Interviewer: What chemical problem does this site pose for a binder?

Designer: The target, a DUF4288 domain-containing protein from Bacillaceae, presents a mostly helical surface where hydrophobic side chains lie among charged ones, many of them acidic. A binder has to cover the greasy parts without stranding polar groups away from water. Every structure and outcome here is a computed prediction, with no laboratory measurement behind it.

Interviewer: The target sequence is: MYNWLSIKVVANQRQDDQAAQDTYEFFHDILTEDHLVSDLSVEVSHEYYVVHYRQNGEEDSKKFPVELIEALLTSIENEPKYNHQ

The starting design, a 92-residue minibinder, is: SLALFHLLFALVGAAQEPNAERHIKKFINKQSKNGEPDVKDFLKRYSEKDIIDFAFKAAKAGLSPKQLLKAADIAQKHPGMSLDDILKKVLN

Co-folded model of the target and the binder:
């Protein structure tokens, strides 16, 4: 779920990045096909990302610090060669 | 290359999953047909077996996104370097 959420943030911010979109779909398919996760939704506050989902007939959630989830996007945006499009 | 980084991120992430090898093979096949030029070149240069071995080793070693960005750069700049040597270089 961490990988899915991390790439989701990248794909949303960098919508012209087809490779990011492909990777998002890849992790999404793993969650739905292998882990049988459904009803995925994400809310964000200043401090946390919260992923709500259904699994095994039960509703559940996972909480991730914003800094952890946005680290991937931050790493990409701090590389000048990837931001001179 | 950012496209190559996204490939490595996907493969290492999938290596942490139960059906890891199936997911990796499926994604490699899709990217070899529809991927960016530098991703296609990478997939031609290294065997599927070596790519899978890299993904599992990188996942076991806990490579960060920053280390995977570096691995993608090395693979592009040094096409003759083995994936094992690339892994050793980003771990140091």
């Amino acid at each position: 779920m961490y990988n899915w959420l991390s790439i989701k943030v990248v794909a949303n911010q960098r919508q012209d990045d087809q490779a990011a979109q492909d990777t998002y779909e890849f992790f999404h398919d793993i969650l739905t096909e292998d882990h049988l996760v459904s009803d995925l939704s994400v809310e964000v506050s200043h401090e946390y990302y919260v992923v709500h989902y259904r699994q095994n007939g039960e509703e559940d959630s996972k909480k991730f610090p914003v800094e952890l989830i946005e680290a991937l996007l931050t790493s990409i945006e701090n590389e000048p060669k990837y931001n001179h499009q | 290359s950012l496209a190559l980084f996204h490939l490595l991120f996907a493969l290492v992430g999938a290596a942490q999953e139960p059906n890891a090898e199936r997911h990796i093979k499926k994604f490699i096949n899709k990217q070899s047909k529809n991927g960016e030029p530098d991703v296609k070149d990478f997939l031609k240069r290294y065997s599927e077996k070596d790519i899978i071995d890299f993904a599992f080793k990188a996942a076991k070693a806990g490579l960060s996104p920053k280390q995977l960005l570096k691995a993608a750069d090395i693979a592009q700049k040094h096409p003759g370097m083995s994936l094992d040597d690339i892994l050793k270089k980003v771990l140091n």

Each mutant is built on the incumbent, the best design so far, and compared with it. What happens with F to Y at position 9, in the binder's first helix?

Designer: Computed binding is about level, so the starting design stays. Phenylalanine lies against target N3, F27 and L72. Tyrosine keeps those neighbors and makes a hydrogen bond to N3, which may only repay the cost of taking its hydroxyl out of water.

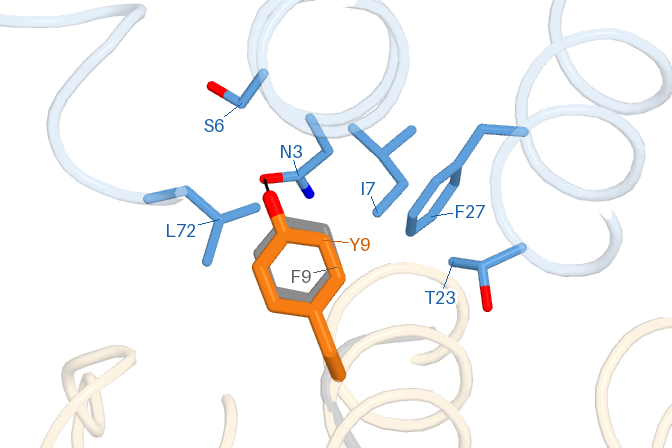
F to Y at position 9, with the old side chain gray, the new one orange and target residues, including N3, F27 and L72, blue. The close-ups each come from a single predicted structure, whose polar contacts are dashed; the text follows the consensus of the predictions, so the two can differ.

Interviewer: And H to Y at position 6, in the same helix?

Designer: That is a predicted gain, and the mutant becomes the incumbent. Histidine hydrogen-bonds to target D17 and rests on A19 and A20. Tyrosine preserves all that and also reaches target I7 and V10. Its larger ring probably covers more hydrophobic surface while its hydroxyl satisfies the aspartate.

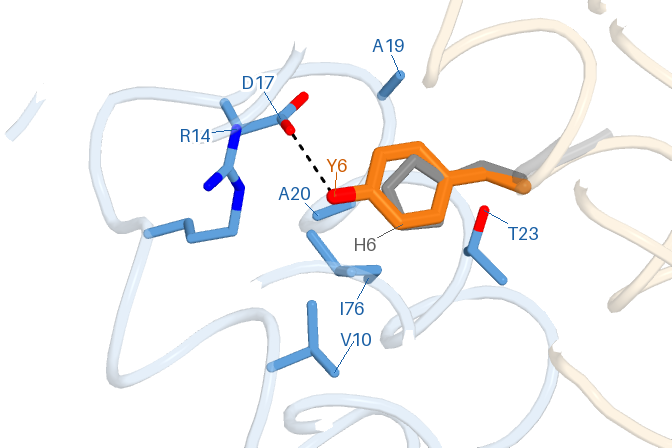
H to Y at position 6, with target V10, D17, A19 and A20.

Interviewer: What about A to M at position 10, a turn further along?

Designer: The calculation has no real preference, and alanine stays. It touches target F26 and F27, whereas methionine touches only F26. The longer side chain apparently finds no extra space worth filling.

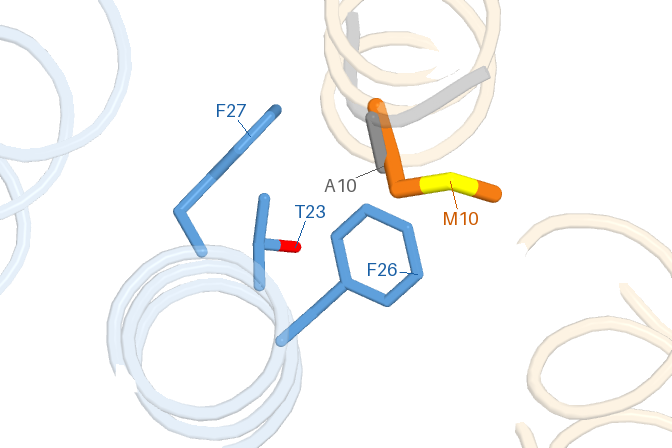
A to M at position 10, with target T23, F26 and F27.

Interviewer: How does S to L at position 1, the binder's N-terminus, fare?

Designer: Computed binding goes down, so serine is kept. Serine only grazes target Y82. Leucine settles against target E79, as does binder L69, but binder L2 loses target Y82 and L69 loses target S75. The new packing may come at the expense of the neighbors' fit.

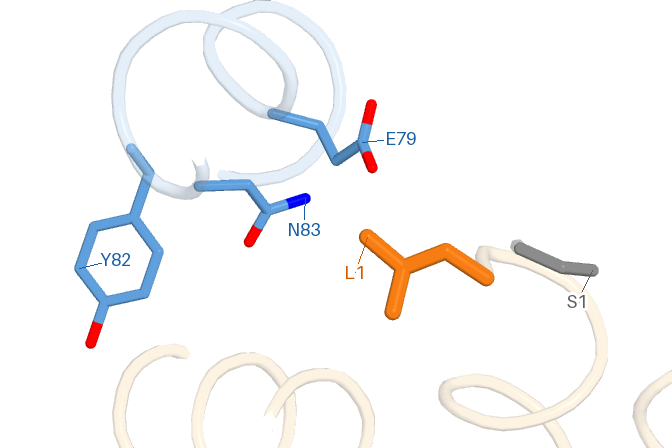
S to L at position 1, with target E79, Y82 and N83.

Interviewer: Take H to Q at position 23, in helix 2, together with K to Q at position 66, in helix 5.

Designer: The pair makes little predicted difference and is not kept. Glutamine at 23 does what histidine does, lying against target F26 and I30 and hydrogen-bonding to D34. Either residue at 66 merely brushes target S75. Salt bridges appear from binder K26 to target E33 and binder K30 to target E25, without evident benefit.

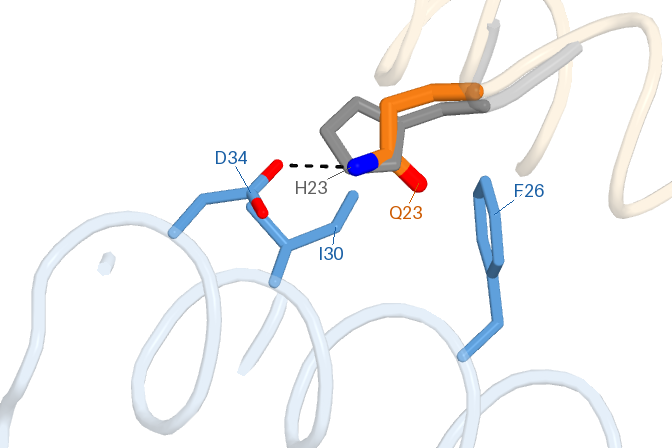
H to Q at position 23, with target F26, I30 and D34.

Interviewer: What does L to F at position 2, in the opening loop, do?

Designer: Computed binding goes up, and phenylalanine joins Y6 in the incumbent. Leucine contacts target I76 and Y82, while the ring spans target R14, I76 and E79. A broad, flat face plausibly suits both the isoleucine and the carbon stems of those charged residues. Binder P65 also picks up target A71, and binder L69 trades target Y82 for E79.

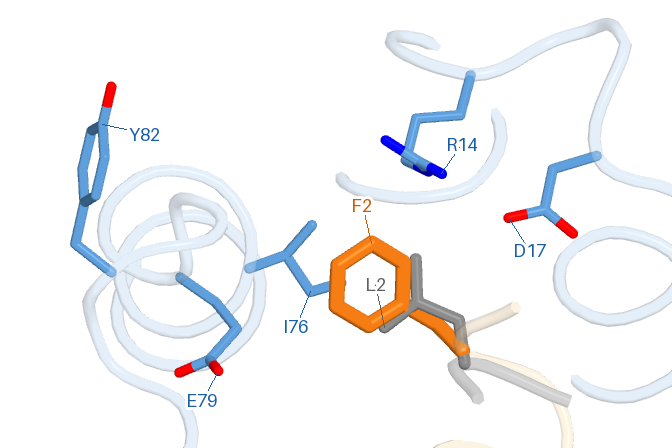
L to F at position 2, with target R14, I76, E79 and Y82.

Interviewer: And H to Y at position 23?

Designer: The prediction is essentially unchanged, so histidine remains. Tyrosine still covers target F26 and I30, but leans on D34 without the hydrogen bond, and binder E17 now sits near that like-charged aspartate. Added packing may offset the poorer polar arrangement.

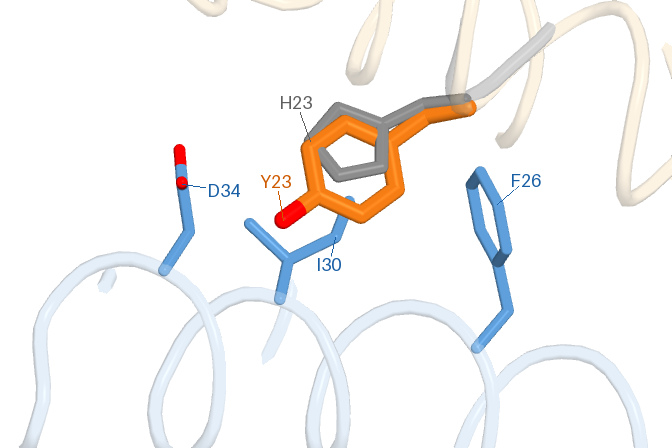
H to Y at position 23, with target F26, I30 and D34.

Interviewer: What comes of G to T at position 13, in helix 1?

Designer: A large predicted loss, and glycine stays. Glycine has only glancing contact with target N3 and F27. Threonine presses against both, while binder F9 loses target N3 and binder P65 loses target A71. The likely reading is that the helix passes too close to the target here for a branched side chain.

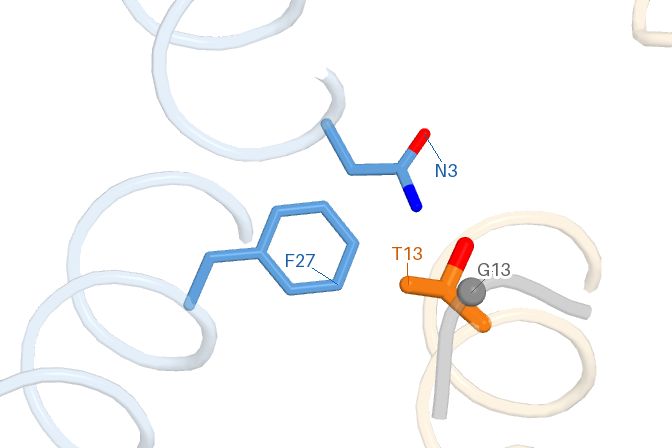
G to T at position 13, with target N3 and F27.

Interviewer: How about Y to I at position 6 with Q to Y at position 16, both in helix 1?

Designer: The calculation strongly disfavors this mutant, and it is dropped. In the incumbent, binder Y6 hydrogen-bonds to target R14 and D17 and nestles among I7, V10, A19, A20, T23 and I76. Isoleucine retains only A19 and T23. At 16, glutamine skims target N3 and tyrosine finds no stable partner. The emptied pocket is the likelier cause, though the mutations are not separated.

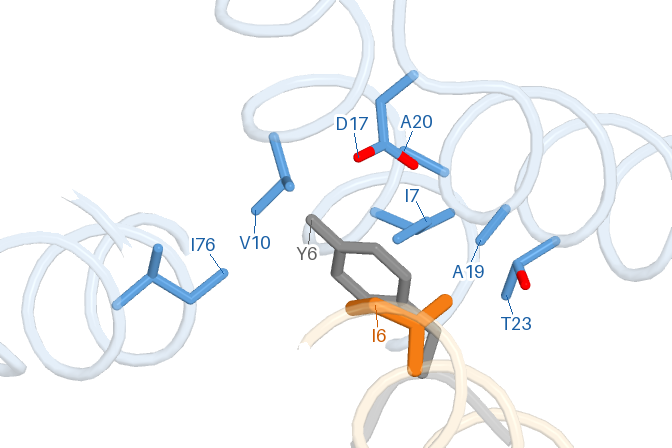
Y to I at position 6, with target I7, V10, D17, A19 and T23.

Interviewer: What about F to L at position 5, in helix 1, with H to R at position 23?

Designer: This mutant is favored by the calculation, and both mutations enter the incumbent. Leucine keeps phenylalanine's contacts with target L72 and I76. Arginine still lies along target F26 and I30 and forms salt bridges to E33 and D34, a plausible match for a greasy patch with an acidic edge. Binder F9 also gains target S6, and binder L69 and D73 gain target Y82. Neither mutation can take the credit alone.

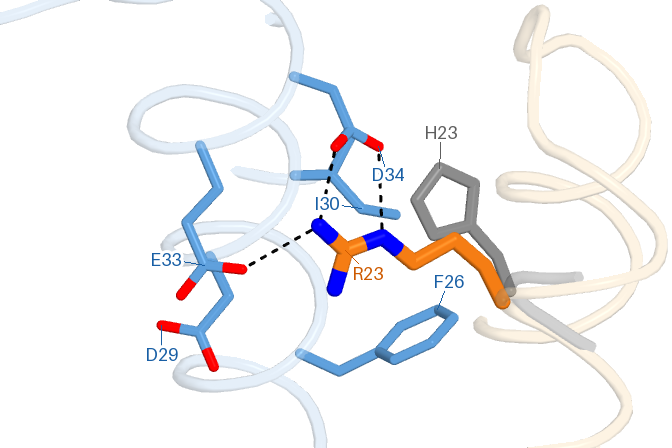
H to R at position 23, with target F26, I30, E33 and D34.

Interviewer: And F to Y at position 2?

Designer: Computed binding holds steady, and phenylalanine stays. By now its ring touches target R14, I76, E79, Y82 and N83. Tyrosine keeps R14 and I76 and hydrogen-bonds to the I76 backbone, but gives up the rest, seemingly an even trade.

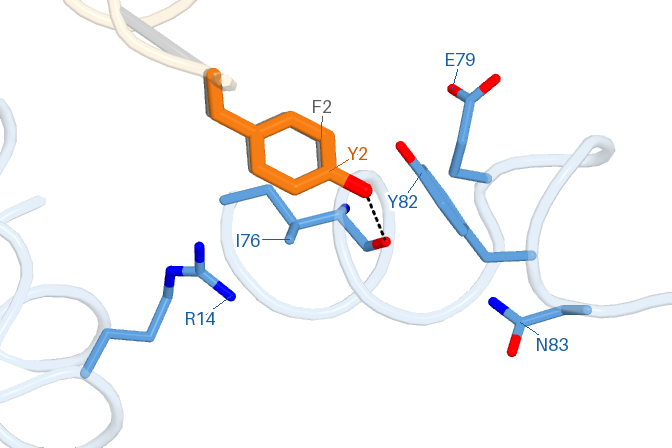
F to Y at position 2, with target R14, I76, E79, Y82 and N83.

Interviewer: What does N to Y at position 19, in the loop after helix 1, do?

Designer: It is neutral in the calculation and is left out. Asparagine scarcely reaches target D34, while tyrosine rests on it and binder P18 meets target H35. Elsewhere, binder L69 and D73 lose their packing against target Y82, which may cancel any benefit.

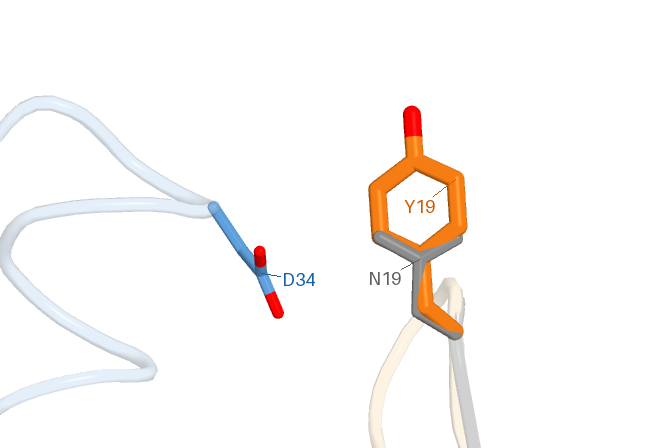
N to Y at position 19, with target D34.

Interviewer: Consider Y to K at position 6 with F to L at position 9.

Designer: Computed binding goes down sharply, so both rings are retained. Lysine forms a salt bridge with target D17 and a backbone hydrogen bond with T23, but loses tyrosine's contacts with I7, V10 and I76 and puts a positive charge beside R14. Leucine at 9 keeps target L72 while losing N3, S6 and F27. Either mutation, or both, could be responsible.

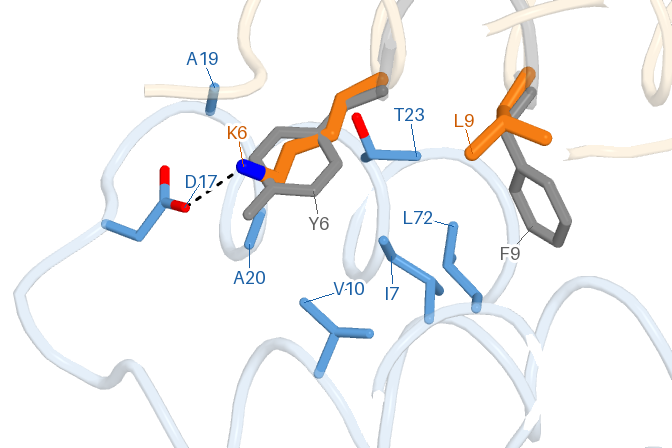
Y to K at position 6 and F to L at position 9, with target I7, V10, D17 and L72.

Interviewer: How does P to Y at position 18, in the loop after helix 1, fare?

Designer: There is neither a predicted gain nor a loss, and proline stays. Proline just brushes target H35, whereas tyrosine lies against D34 and H35 and hydrogen-bonds to the D34 backbone. Binder F2, L69 and D73 all lose packing on target Y82, so contact seems to shift from one end of the site to the other.

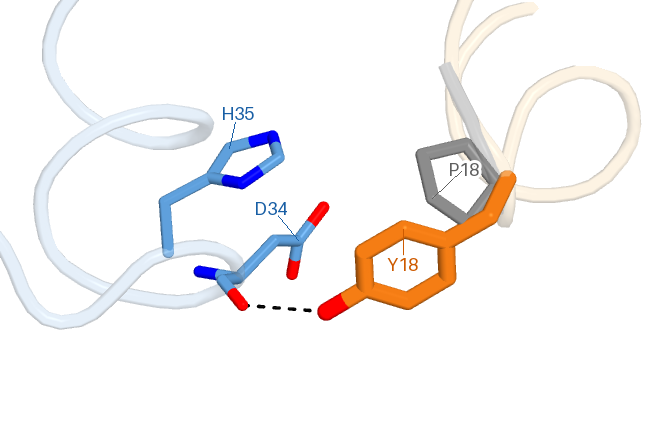
P to Y at position 18, with target D34 and H35.

Interviewer: And F to W at position 9?

Designer: The calculation rates them alike, so the incumbent stands. Tryptophan keeps target N3, S6, F27 and L72, adds target Y2 and hydrogen-bonds to the N3 backbone. There appears to be room for a bigger ring, but binder L69 and D73 again lose packing against target Y82.

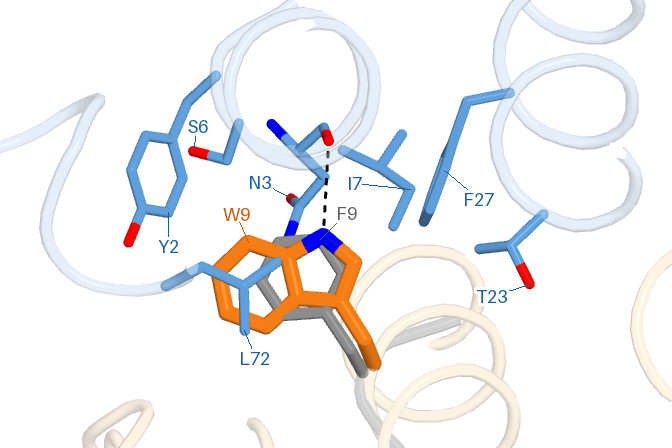
F to W at position 9, with target Y2, N3, S6, F27 and L72.

Interviewer: What about A to Q at position 72, in helix 5?

Designer: Computed binding hardly moves, and alanine is kept. It sits at the fringe of target Y82, and glutamine makes no lasting contact with the target, presumably remaining in water.

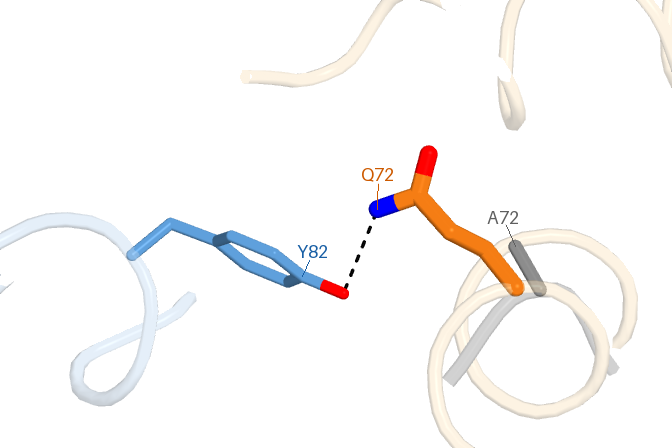
A to Q at position 72, with target Y82.

Interviewer: What happens with Y to V at position 6?

Designer: That is a predicted loss, so tyrosine stays. Valine touches only target A19, giving up the hydrogen bonds to R14 and D17 and the rest of the pocket. Binder F2 moves off target E79 toward V10, D17 and A20, apparently without making up the difference. As a lone mutation, this ties the loss to position 6.

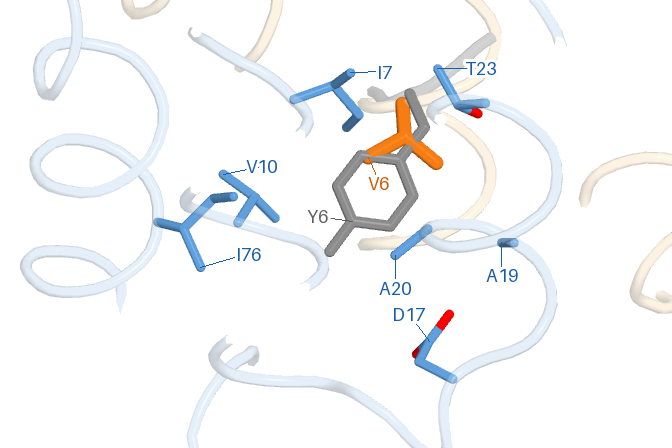
Y to V at position 6, with target I7, V10, D17, A19 and A20.

Interviewer: And P to H at position 18?

Designer: The predicted result is a tie, and proline remains. Its faint contact with target H35 gives way to no steady contact at all. Binder Y6 gains target T23, while binder F2, L69 and D73 lose packing on target Y82. The contacts do not explain why this costs so little.

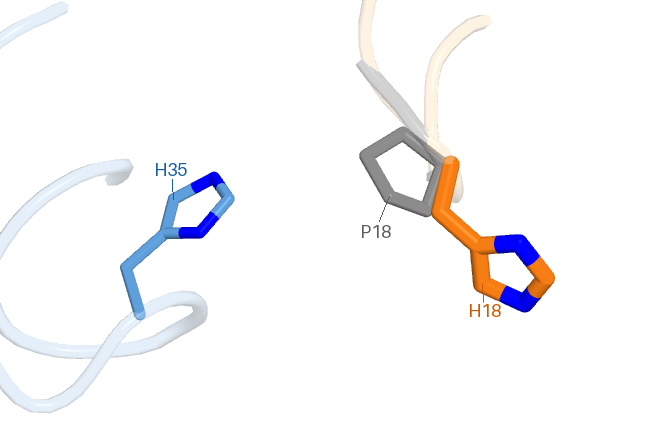
P to H at position 18, with target H35.

Interviewer: Which design comes out best overall?

Designer: The one carrying L to F at position 2, F to L at position 5, H to Y at position 6 and H to R at position 23. Its computed binding is far better than the starting design's, and its interface is predicted with confidence.

Its sequence is: SFALLYLLFALVGAAQEPNAERRIKKFINKQSKNGEPDVKDFLKRYSEKDIIDFAFKAAKAGLSPKQLLKAADIAQKHPGMSLDDILKKVLN

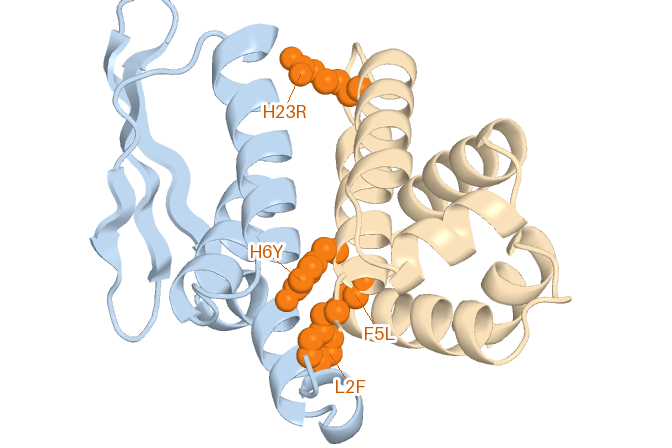
The whole final complex, with the target pale blue, the binder pale orange and the side chains that differ from the start as orange spheres.

Interviewer: So what does this target want from a binder?

Designer: The predictions favor aromatic side chains along the binder's opening loop and first helix. Position 6 does best with tyrosine, which reaches target I7, V10 and I76 while hydrogen-bonding to R14 and D17. Position 2 takes phenylalanine or tyrosine against target R14 and I76. At position 9, phenylalanine, tyrosine and tryptophan serve about equally over target F27 and L72. Nearby, binder L5 covers target L72 and I76, alanine suffices at 10, and glycine is strongly preferred to threonine at 13.

In helix 2, arginine at 23 crosses target F26 and I30 to the acidic E33 and D34, though its predicted advantage is seen only together with leucine at 5. Helix 5 completes the interface, with binder P65 on target A71 and L72, binder L69 on target S75, E79 and Y82, and binder D73 paired with target K81.

The calculation disfavors valine at 6, the paired mutations that put isoleucine or lysine there, threonine at 13 and leucine at 1. It gives no reward for the larger side chains at 10, 18, 19 or 72, so extra contacts at the edge should be weighed against what shifts across the rest of the interface.